# Refining a minibinder against a Chromadorea J domain-containing protein

The binder covers a largely helical surface on a J domain-containing protein from Chromadorea. Lysines line one end of this surface, an exposed tyrosine and leucine occupy the middle, and a stretch of mixed charge runs into a loop at the other end.

Target sequence: MNRTLGDMKRAEEIKEMDPVSIKIRDWVAGKERNIRALLGSLNDVLWEGAEKWQQPRMADLLTAAQVKKSYYKACLVVHPDKQVGEEHEKLARAIFTELNDAWNAFEQAGSQSL

Starting binder, with 75 residues and two helices: EDDIDEAIDAFEDAMDALIDAVVDAEEARGGSGSSSSFAASNTDAFLRYMLRDFFPFLRRRLRLLLLLRRLRRLR

Structure prediction before any mutation:
């Protein structure tokens, strides 16, 4: 019984983790490693003051070049080294990580002969 | 309005335009050949390095210089 209670408390702590982790989970849900979907919904997780980001529509992300442009521009907005010592450092770092993971998957798919 | 924010905005706009220009040039040169895959990889590594290491360092230094300029105006 002690392990079961401890497991439930641990699960609740995960659910009540940092608001950043919750925002990231909601943002990524259903879009795992899908760079186009993540870029097209980045406004859902961006902080106030990051409004310079112009969220692309899916029609704006058709070609690999369009996706690459949007990815690097998103990196410019959310780069964690830009946010060092700022209130949004943790959020920026988490967004940057998810975008990098999705971009790596996209880039590897595009570099294959398929 | 904050002069530091305006300088950072101008810097970010310049970097946004640079990303467009580099990717557009890569697409124009490499859209018809197999060497385009190699050129695309090199461009990705360059942009990733610049965005990760160089631009954050330069942006931070620019912010400090503008702050020092602002403090010199206070007497």
């Amino acid at each position: 019984m002690n392990r079961t209670l401890g497991d439930m408390k641990r699960a609740e702590e995960i659910k009540e983790m940092d608001p950043v982790s919750i925002k990231i989970r909601d943002w990524v849900a259903g879009k795992e490693r899908n760079i186009r979907a993540l870029l097209g919904s980045l406004n859902d997780v961006l902080w106030e003051g990051a409004e310079k980001w112009q969220q692309p529509r899916m029609a704006d992300l058709l070609t690999a070049a369009q996706v690459k442009k949007s990815y690097y521009k998103a990196c410019l907005v959310v780069h964690p080294d830009k946010q060092v010592g700022e209130e949004h450092e943790k959020l920026a770092r988490a967004i940057f990580t998810e975008l990098n993971d999705a971009w790596n998957a996209f880039e590897q798919a595009g570099s294959q002969s398929l | 309005e904050d002069d530091i924010d305006e300088a950072i905005d101008a810097f970010e706009d310049a970097m946004d335009a640079l990303i467009d220009a580099v990717v557009d040039a890569e697409e124009a040169r490499g859209g018809s050949g197999s060497s385009s895959s190699f050129a695309a990889s090199n461009t990705d590594a360059f942009l990733r390095y610049m965005l990760r290491d160089f631009f954050p360092f330069l942006r931070r230094r620019l912010r400090l210089l503008l702050l020092l300029r602002r403090l010199r105006r206070l007497r």

Binder helix 1 initially runs along target Lys68, Lys69 and Lys73, while helix 2 crosses Tyr72 and Leu76 toward His79 and Glu86. All structures and binding outcomes here are computed, and none is measured. Each mutant is built from and compared with the working design, the best binder to that point.

## 1. Asp44→Asn

The predicted binding call for Asp44→Asn is no change, so the starting design stays. On binder helix 2, Asp44 forms a salt bridge with target Lys68 and hydrogen-bonds to Tyr72, but lies near the like-charged Glu107. Asparagine gives up those contacts and hydrogen-bonds to Glu107, so the lost attraction and the relieved repulsion may cancel.

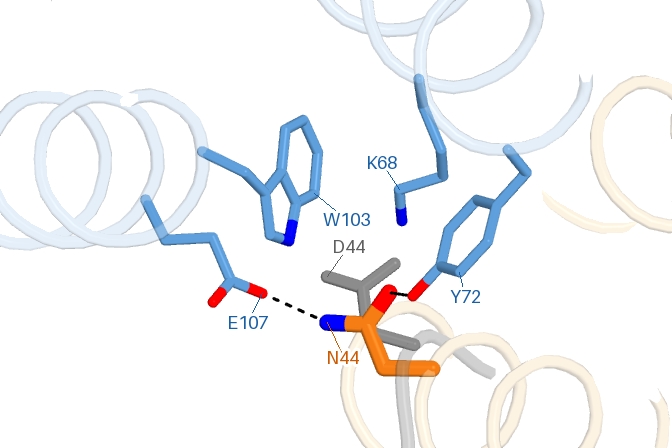
Asp44→Asn, with the old side chain in gray, the new in orange, and target Lys68, Tyr72, Trp103 and Glu107 in blue. Each close-up shows one of several predicted models, with close polar atoms joined by dashes; the discussion ignores those that don't recur across predictions.

## 2. Asp44→Lys, Arg48→Lys, Tyr49→Gln, Leu51→Arg

I'd call this mutant a predicted loser for binding, and it is discarded. It cannot be placed reliably on the target, so only the old contacts offer clues. Lys44 would bring positive charge toward target Lys68, and Arg51 would put a charge where leucine rests against target Tyr72 and Leu76. Either could hurt, but neither is isolated.

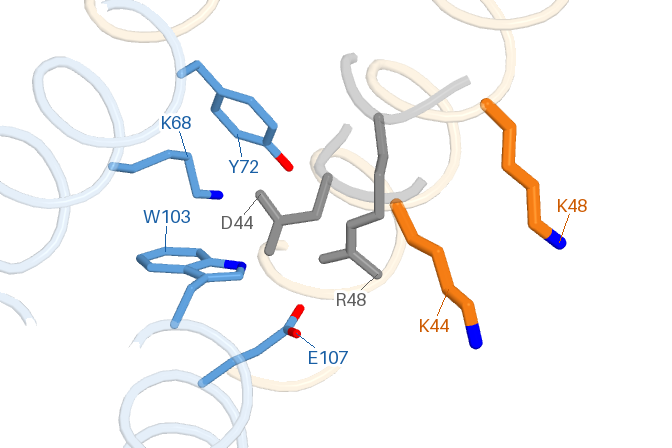
Asp44→Lys and Arg48→Lys superimposed on the earlier pose, with target Lys68, Tyr72, Trp103 and Glu107.

## 3. Arg48→Lys, Leu51→Met, Leu66→Ala

Predicted affinity increases after these changes, and the mutant becomes the working design. Binder Met51 keeps leucine's packing against target Tyr72 and Leu76 and reaches Cys75, though a backbone hydrogen bond to His79 goes. Lys48 leans on target Tyr72 where arginine paired with Glu107, and position 66 stays off the interface. Flexible methionine may fit the hydrophobic patch better, but the credit belongs to the set.

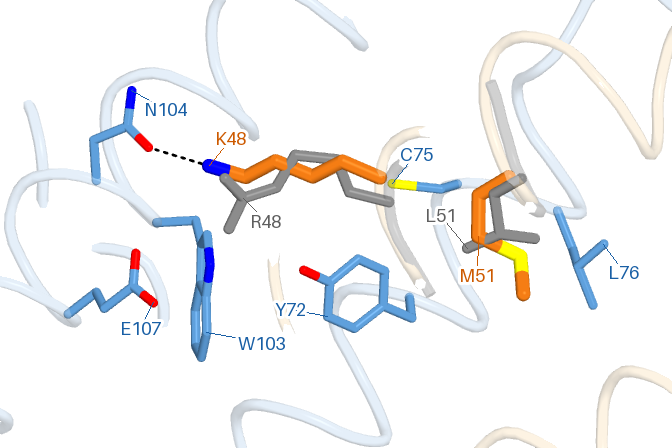
Leu51→Met and Arg48→Lys beside target Tyr72, Cys75, Leu76 and Glu107.

## 4. Leu58→Tyr

For Leu58→Tyr, the computed binding call is no change, and leucine stays. Neither side chain at this helix 2 position holds a contact with the target. Elsewhere, binder Glu27 meets target Ala65 and binder Phe55 meets target Lys82, without evident benefit.

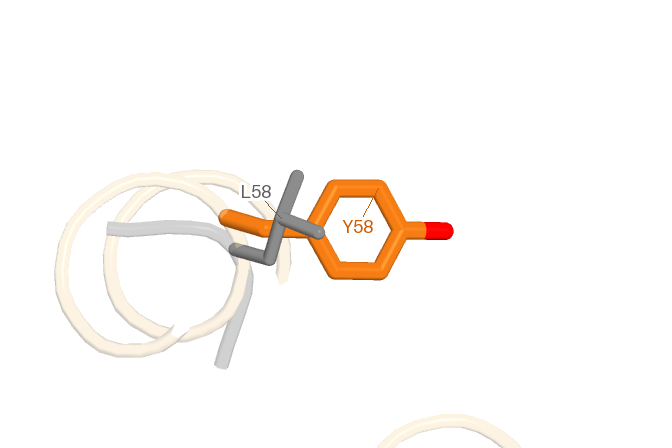
Leu58→Tyr, with no target residue near enough to draw.

## 5. Asp44→Arg

I'd call Asp44→Arg a loser for modelled binding, so aspartate remains. The change removes the acid that pairs with target Lys68, and no dependable bound arrangement emerges. Because asparagine is tolerated here, the likelier problem is a long, positive side chain beside Lys68, a reading that also fits the mutant carrying Lys44.

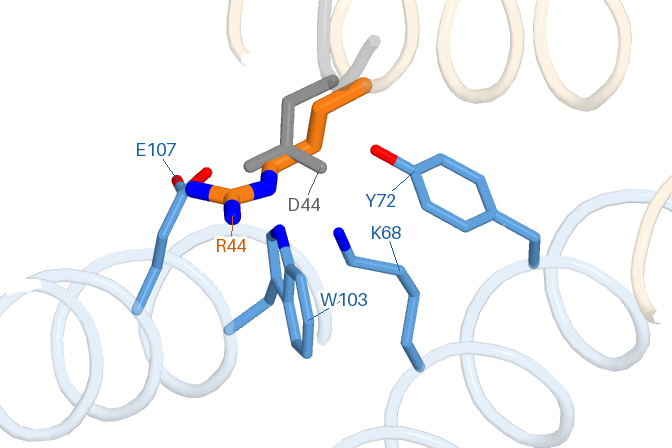
Asp44→Arg superimposed on the earlier pose, with target Lys68, Tyr72, Trp103 and Glu107.

## 6. Asp16→Ser

Following Asp16→Ser, expected affinity is maintained, and the working design stands. Asp16, on binder helix 1, lies against target Lys73 and forms a salt bridge with it, whereas the shorter serine only grazes Lys73 and Leu76. The bridge seems dispensable, perhaps because binder Asp20 also pairs with that lysine.

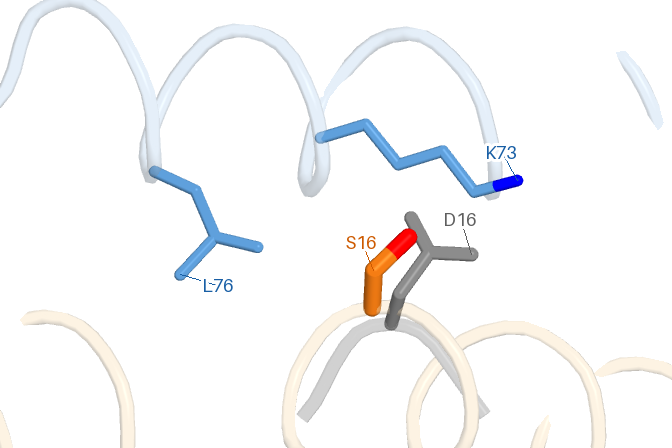
Asp16→Ser beside target Lys73 and Leu76.

## 7. Asp24→Ile, Glu26→Asn, Arg60→Met, Arg63→Pro

The predicted binding call for this mutant is a large loss, and it is dropped. Its position on the target is uncertain. Helix 1 loses the acid paired with target Lys69 and another that brushes Lys68, while helix 2 loses Arg63, which touches target Lys82 and the Asp81 backbone. Proline lacks a backbone amide hydrogen and may also distort helix 2, although its share cannot be separated.

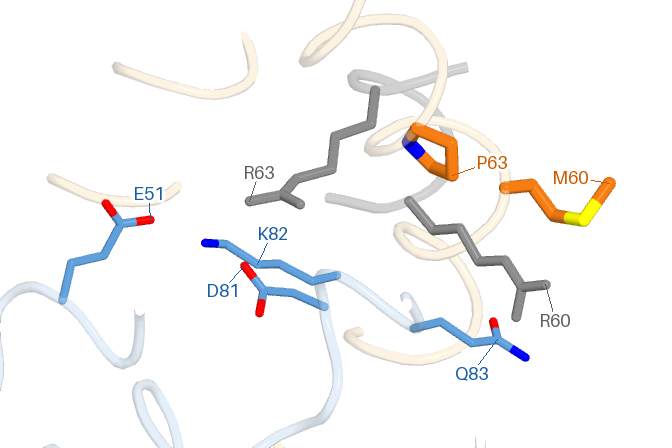
Arg63→Pro and Arg60→Met superimposed on the earlier pose, with target Glu51, Asp81, Lys82 and Gln83.

## 8. Val23→Ala, Phe55→Met, Arg63→Gln

I'd call this combination a predicted loser for binding, and it is not kept. Binder Val23 nestles among target Ala65, Lys68 and Lys69, but alanine reaches only Lys69. Met55 skims target Pro80 where phenylalanine covered Leu76, and Gln63 trades target Asp81 and Lys82 for a faint touch on Val84. The binder shifts, with its Asp20 replacing Asp24 as the partner of target Lys69. Thinner hydrophobic packing on both helices is a plausible cause.

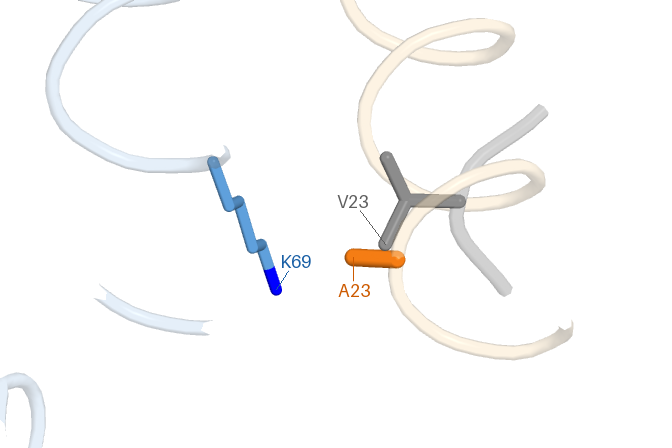
Val23→Ala beside target Lys69, with the old binder overlaid on the new pose.

## 9. Asp20→Glu, Leu47→Met, Met51→Ala, Arg63→Tyr

Relative to the working design, computed affinity decreases, so these changes are set aside. The longer Glu20 bridges to target Lys69 as well as Lys73, though binder Asp16 loses its own bridge, and Met47 stays on target Tyr72. Ala51, however, no longer reaches target Cys75 or Leu76, and Tyr63 finds no lasting partner. Added charge pairing apparently fails to compensate for the lost contacts.

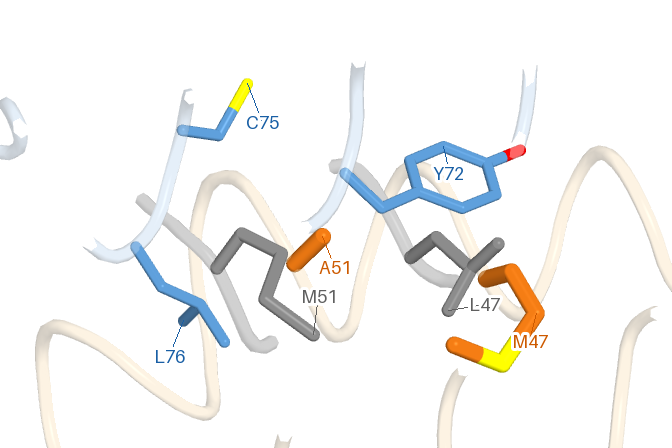
Met51→Ala and Leu47→Met beside target Tyr72, Cys75 and Leu76.

## 10. Asp9→Lys, Met15→Leu, Met51→Thr, Arg63→His

The modelled binding call here is no change, and the working design is retained. Leu15 preserves methionine's contact with target Leu76, and Thr51 keeps Leu76 while releasing Tyr72 and Cys75. Lys9 forfeits a salt bridge to target Lys52, and His63 disengages. The contacts do not explain why these losses cost so little.

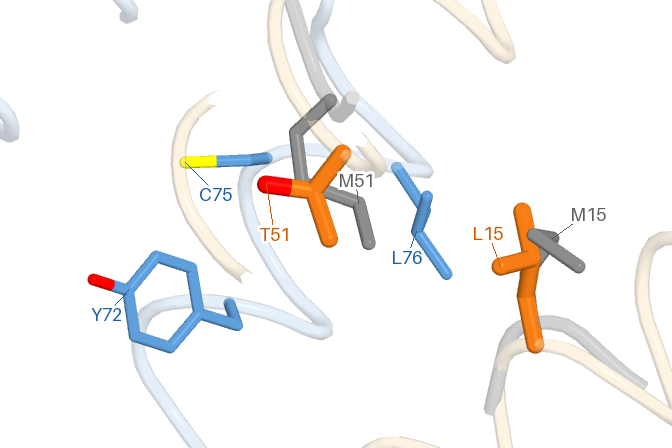
Met51→Thr and Met15→Leu beside target Tyr72, Cys75 and Leu76.

## 11. Asp3→Pro, Glu12→Thr, Asp16→Ser, Arg59→Ala

I'd call this mutant a predicted winner for binding, and all four changes carry forward. Thr12 settles against target Leu76 where glutamate paired with Lys52. Ala59 still touches target Asp81, without arginine's salt bridge or its hydrogen bond to the Leu76 backbone. Ser16 again makes only glancing contact, and Pro3, near the binder's amino terminus, makes no steady one.

Binder Ile8, Glu27 and Phe55 gain packing on target Lys82, Ala65 and His79, respectively, while binder Ile19 leaves target Lys69 and Lys73. Shorter side chains may let the helices seat differently, but no single change can claim the gain.

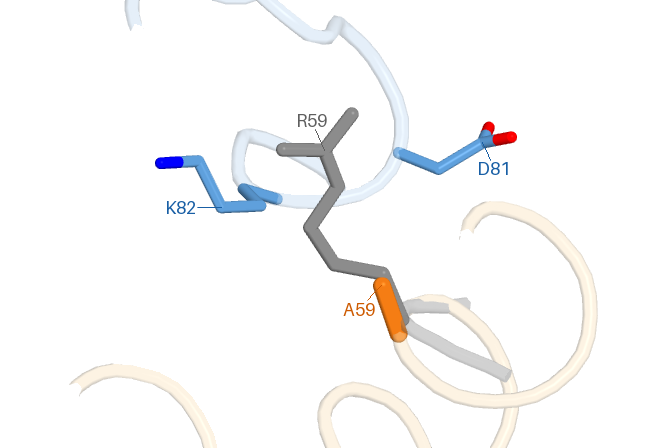
Arg59→Ala beside target Asp81 and Lys82, with the old binder overlaid on the new pose.

## 12. Leu58→Tyr

In this background, predicted affinity increases with Leu58→Tyr, which joins the working design. Tyrosine still has no stable contact with the target, although binder Ile19 regains target Lys73. The effect is presumably indirect, and the contacts leave its mechanism unclear. The same change is neutral in mutant 4, so its value appears to depend on the surrounding sequence.

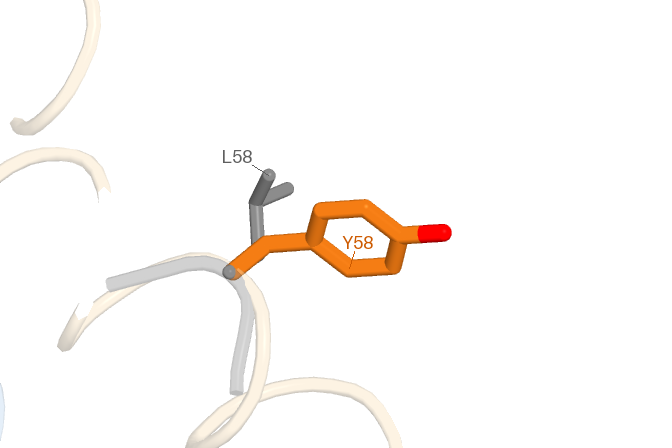
Leu58→Tyr, with no target residue within drawing range.

## 13. Phe55→Met

The computed binding call for Phe55→Met is a loss, so phenylalanine stays. Its ring spans target Leu76, His79 and Lys82, whereas methionine lies against Tyr72, Cys75 and Leu76. The binder moves, separating its Asp44 from target Lys68 and its Leu47 from target Lys68 and Tyr72. The rigid ring probably keeps helix 2 in register, consistent with the shift in mutant 8.

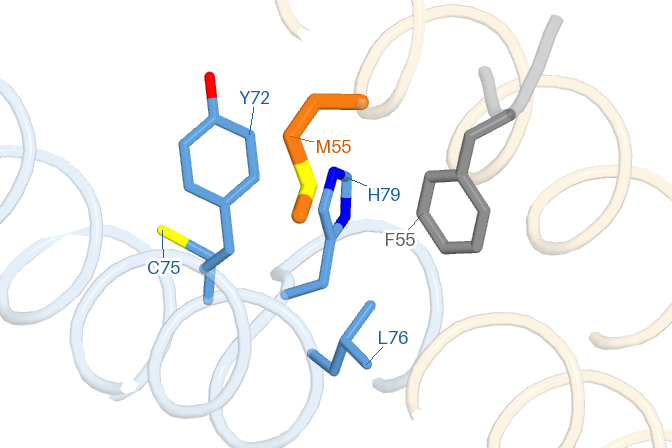
Phe55→Met beside target Tyr72, Cys75, Leu76 and His79, with the old binder overlaid on the new pose.

## 14. Arg63→Gln

I'd call Arg63→Gln a winner for predicted binding, and it is adopted. Arginine hydrogen-bonds to the target Lys82 backbone, rests on Val84 and forms a salt bridge with Glu86. Glutamine packs against Lys82 and Val84 and hydrogen-bonds to the Val84 backbone and Glu86. Binder Leu67 also reaches target Val84.

A shorter amide that both donates and accepts hydrogen bonds may suit this loop better. The gain comes even though binder Asp13 loses its bridge to target Lys52 and binder Asp9 approaches the like-charged target Glu51.

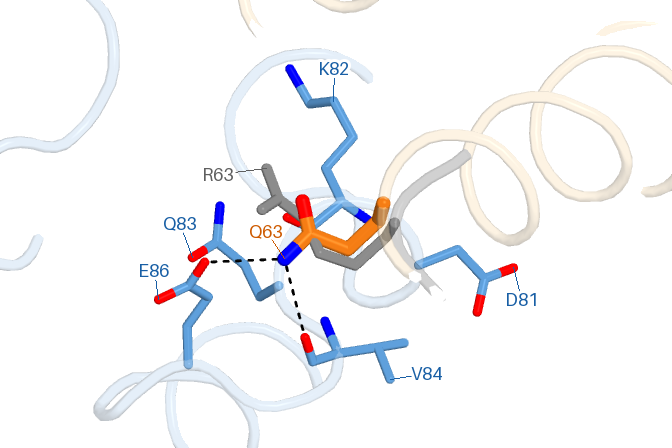
Arg63→Gln beside target Asp81, Lys82, Gln83, Val84 and Glu86.

## 15. Ile8→Val, Met15→Asp, Ser16→Tyr, Gln63→Lys

Expected affinity decreases sharply after these changes, and none is kept. Asp15 sets a carboxylate against hydrophobic target Leu76, while bulky Tyr16 reaches target Lys73 and the Lys52 backbone. Val8 loses target Lys82, Lys63 leaves the loop, and the repositioned binder breaks its Asp44 bridge to target Lys68. Stripping water from Asp15 is a likely cost, though any of the four could contribute.

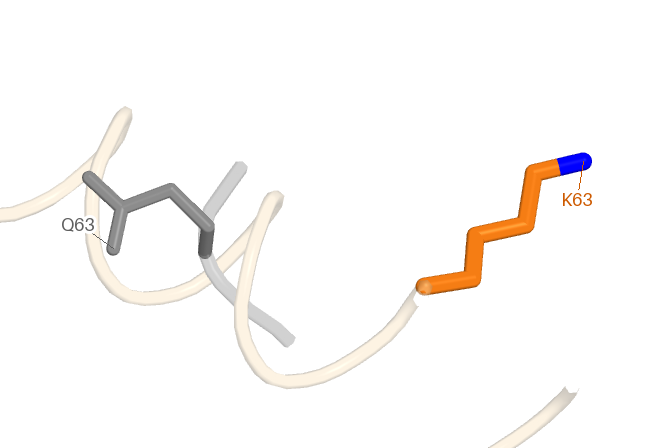
Gln63→Lys, with the old binder overlaid on the new pose and no target residue near enough to draw.

## 16. Leu47→Phe, Phe55→Tyr, Arg60→Glu, Arg70→Met

The predicted binding call for this set is a large loss, leaving the working design in place. Binder Arg60 and Arg70 form salt bridges with target Asp81 and Glu86, respectively, and neither replacement holds any contact. Tyr55 loses the ring's packing, Phe47 keeps target Tyr72 but not Lys68, and the binder is displaced. Glu60 may be repelled by target Asp81, and the tyrosine hydroxyl may fit poorly, but these effects are confounded.

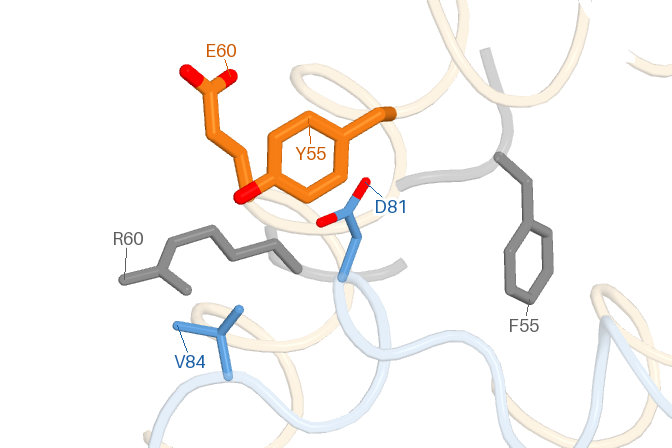
Phe55→Tyr and Arg60→Glu beside target Asp81 and Val84, with the old binder overlaid on the new pose.

## The final design and the target's preferences

Mutant 14 is the best design overall and is predicted to bind far better than the start. It carries Asp3→Pro, Glu12→Thr, Asp16→Ser, Arg48→Lys, Leu51→Met, Leu58→Tyr, Arg59→Ala, Arg63→Gln and Leu66→Ala.

Final sequence: EDPIDEAIDAFTDAMSALIDAVVDAEEARGGSGSSSSFAASNTDAFLKYMMRDFFPFYARRLQLLALLRRLRRLR

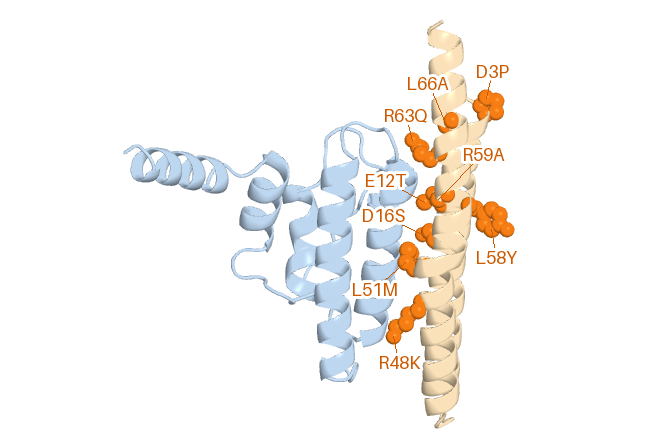
The final complex, with the target in pale blue, the binder in pale orange and side chains that differ from the start as orange spheres.

The predictions favor a hydrophobic centre, with binder Met15, Ile19, Leu47 and Met51 covering the patch formed by target Tyr72, Cys75 and Leu76, and Phe55 extending to target His79 and Lys82. Single changes support phenylalanine over methionine at 55, glutamine over arginine at 63 and, depending on background, tyrosine at 58.

Around this centre, the favored design matches charges, although these pairings are mostly untested alone. Binder Asp20, Asp24, Glu26 and Asp44 face the target's lysines, with Val23 packed alongside, while binder Lys48, Arg60 and Arg70 meet target Glu107, Asp81 and Glu86. Small neutral polar residues are tolerated at binder positions 16 and 44.

The predictions disfavor a long, positive side chain at binder position 44. On the weaker evidence of combined changes, they also argue against charge at 15 or 51, alanine at 23 or 51, tyrosine at 55, an acid at 60 and proline at 63.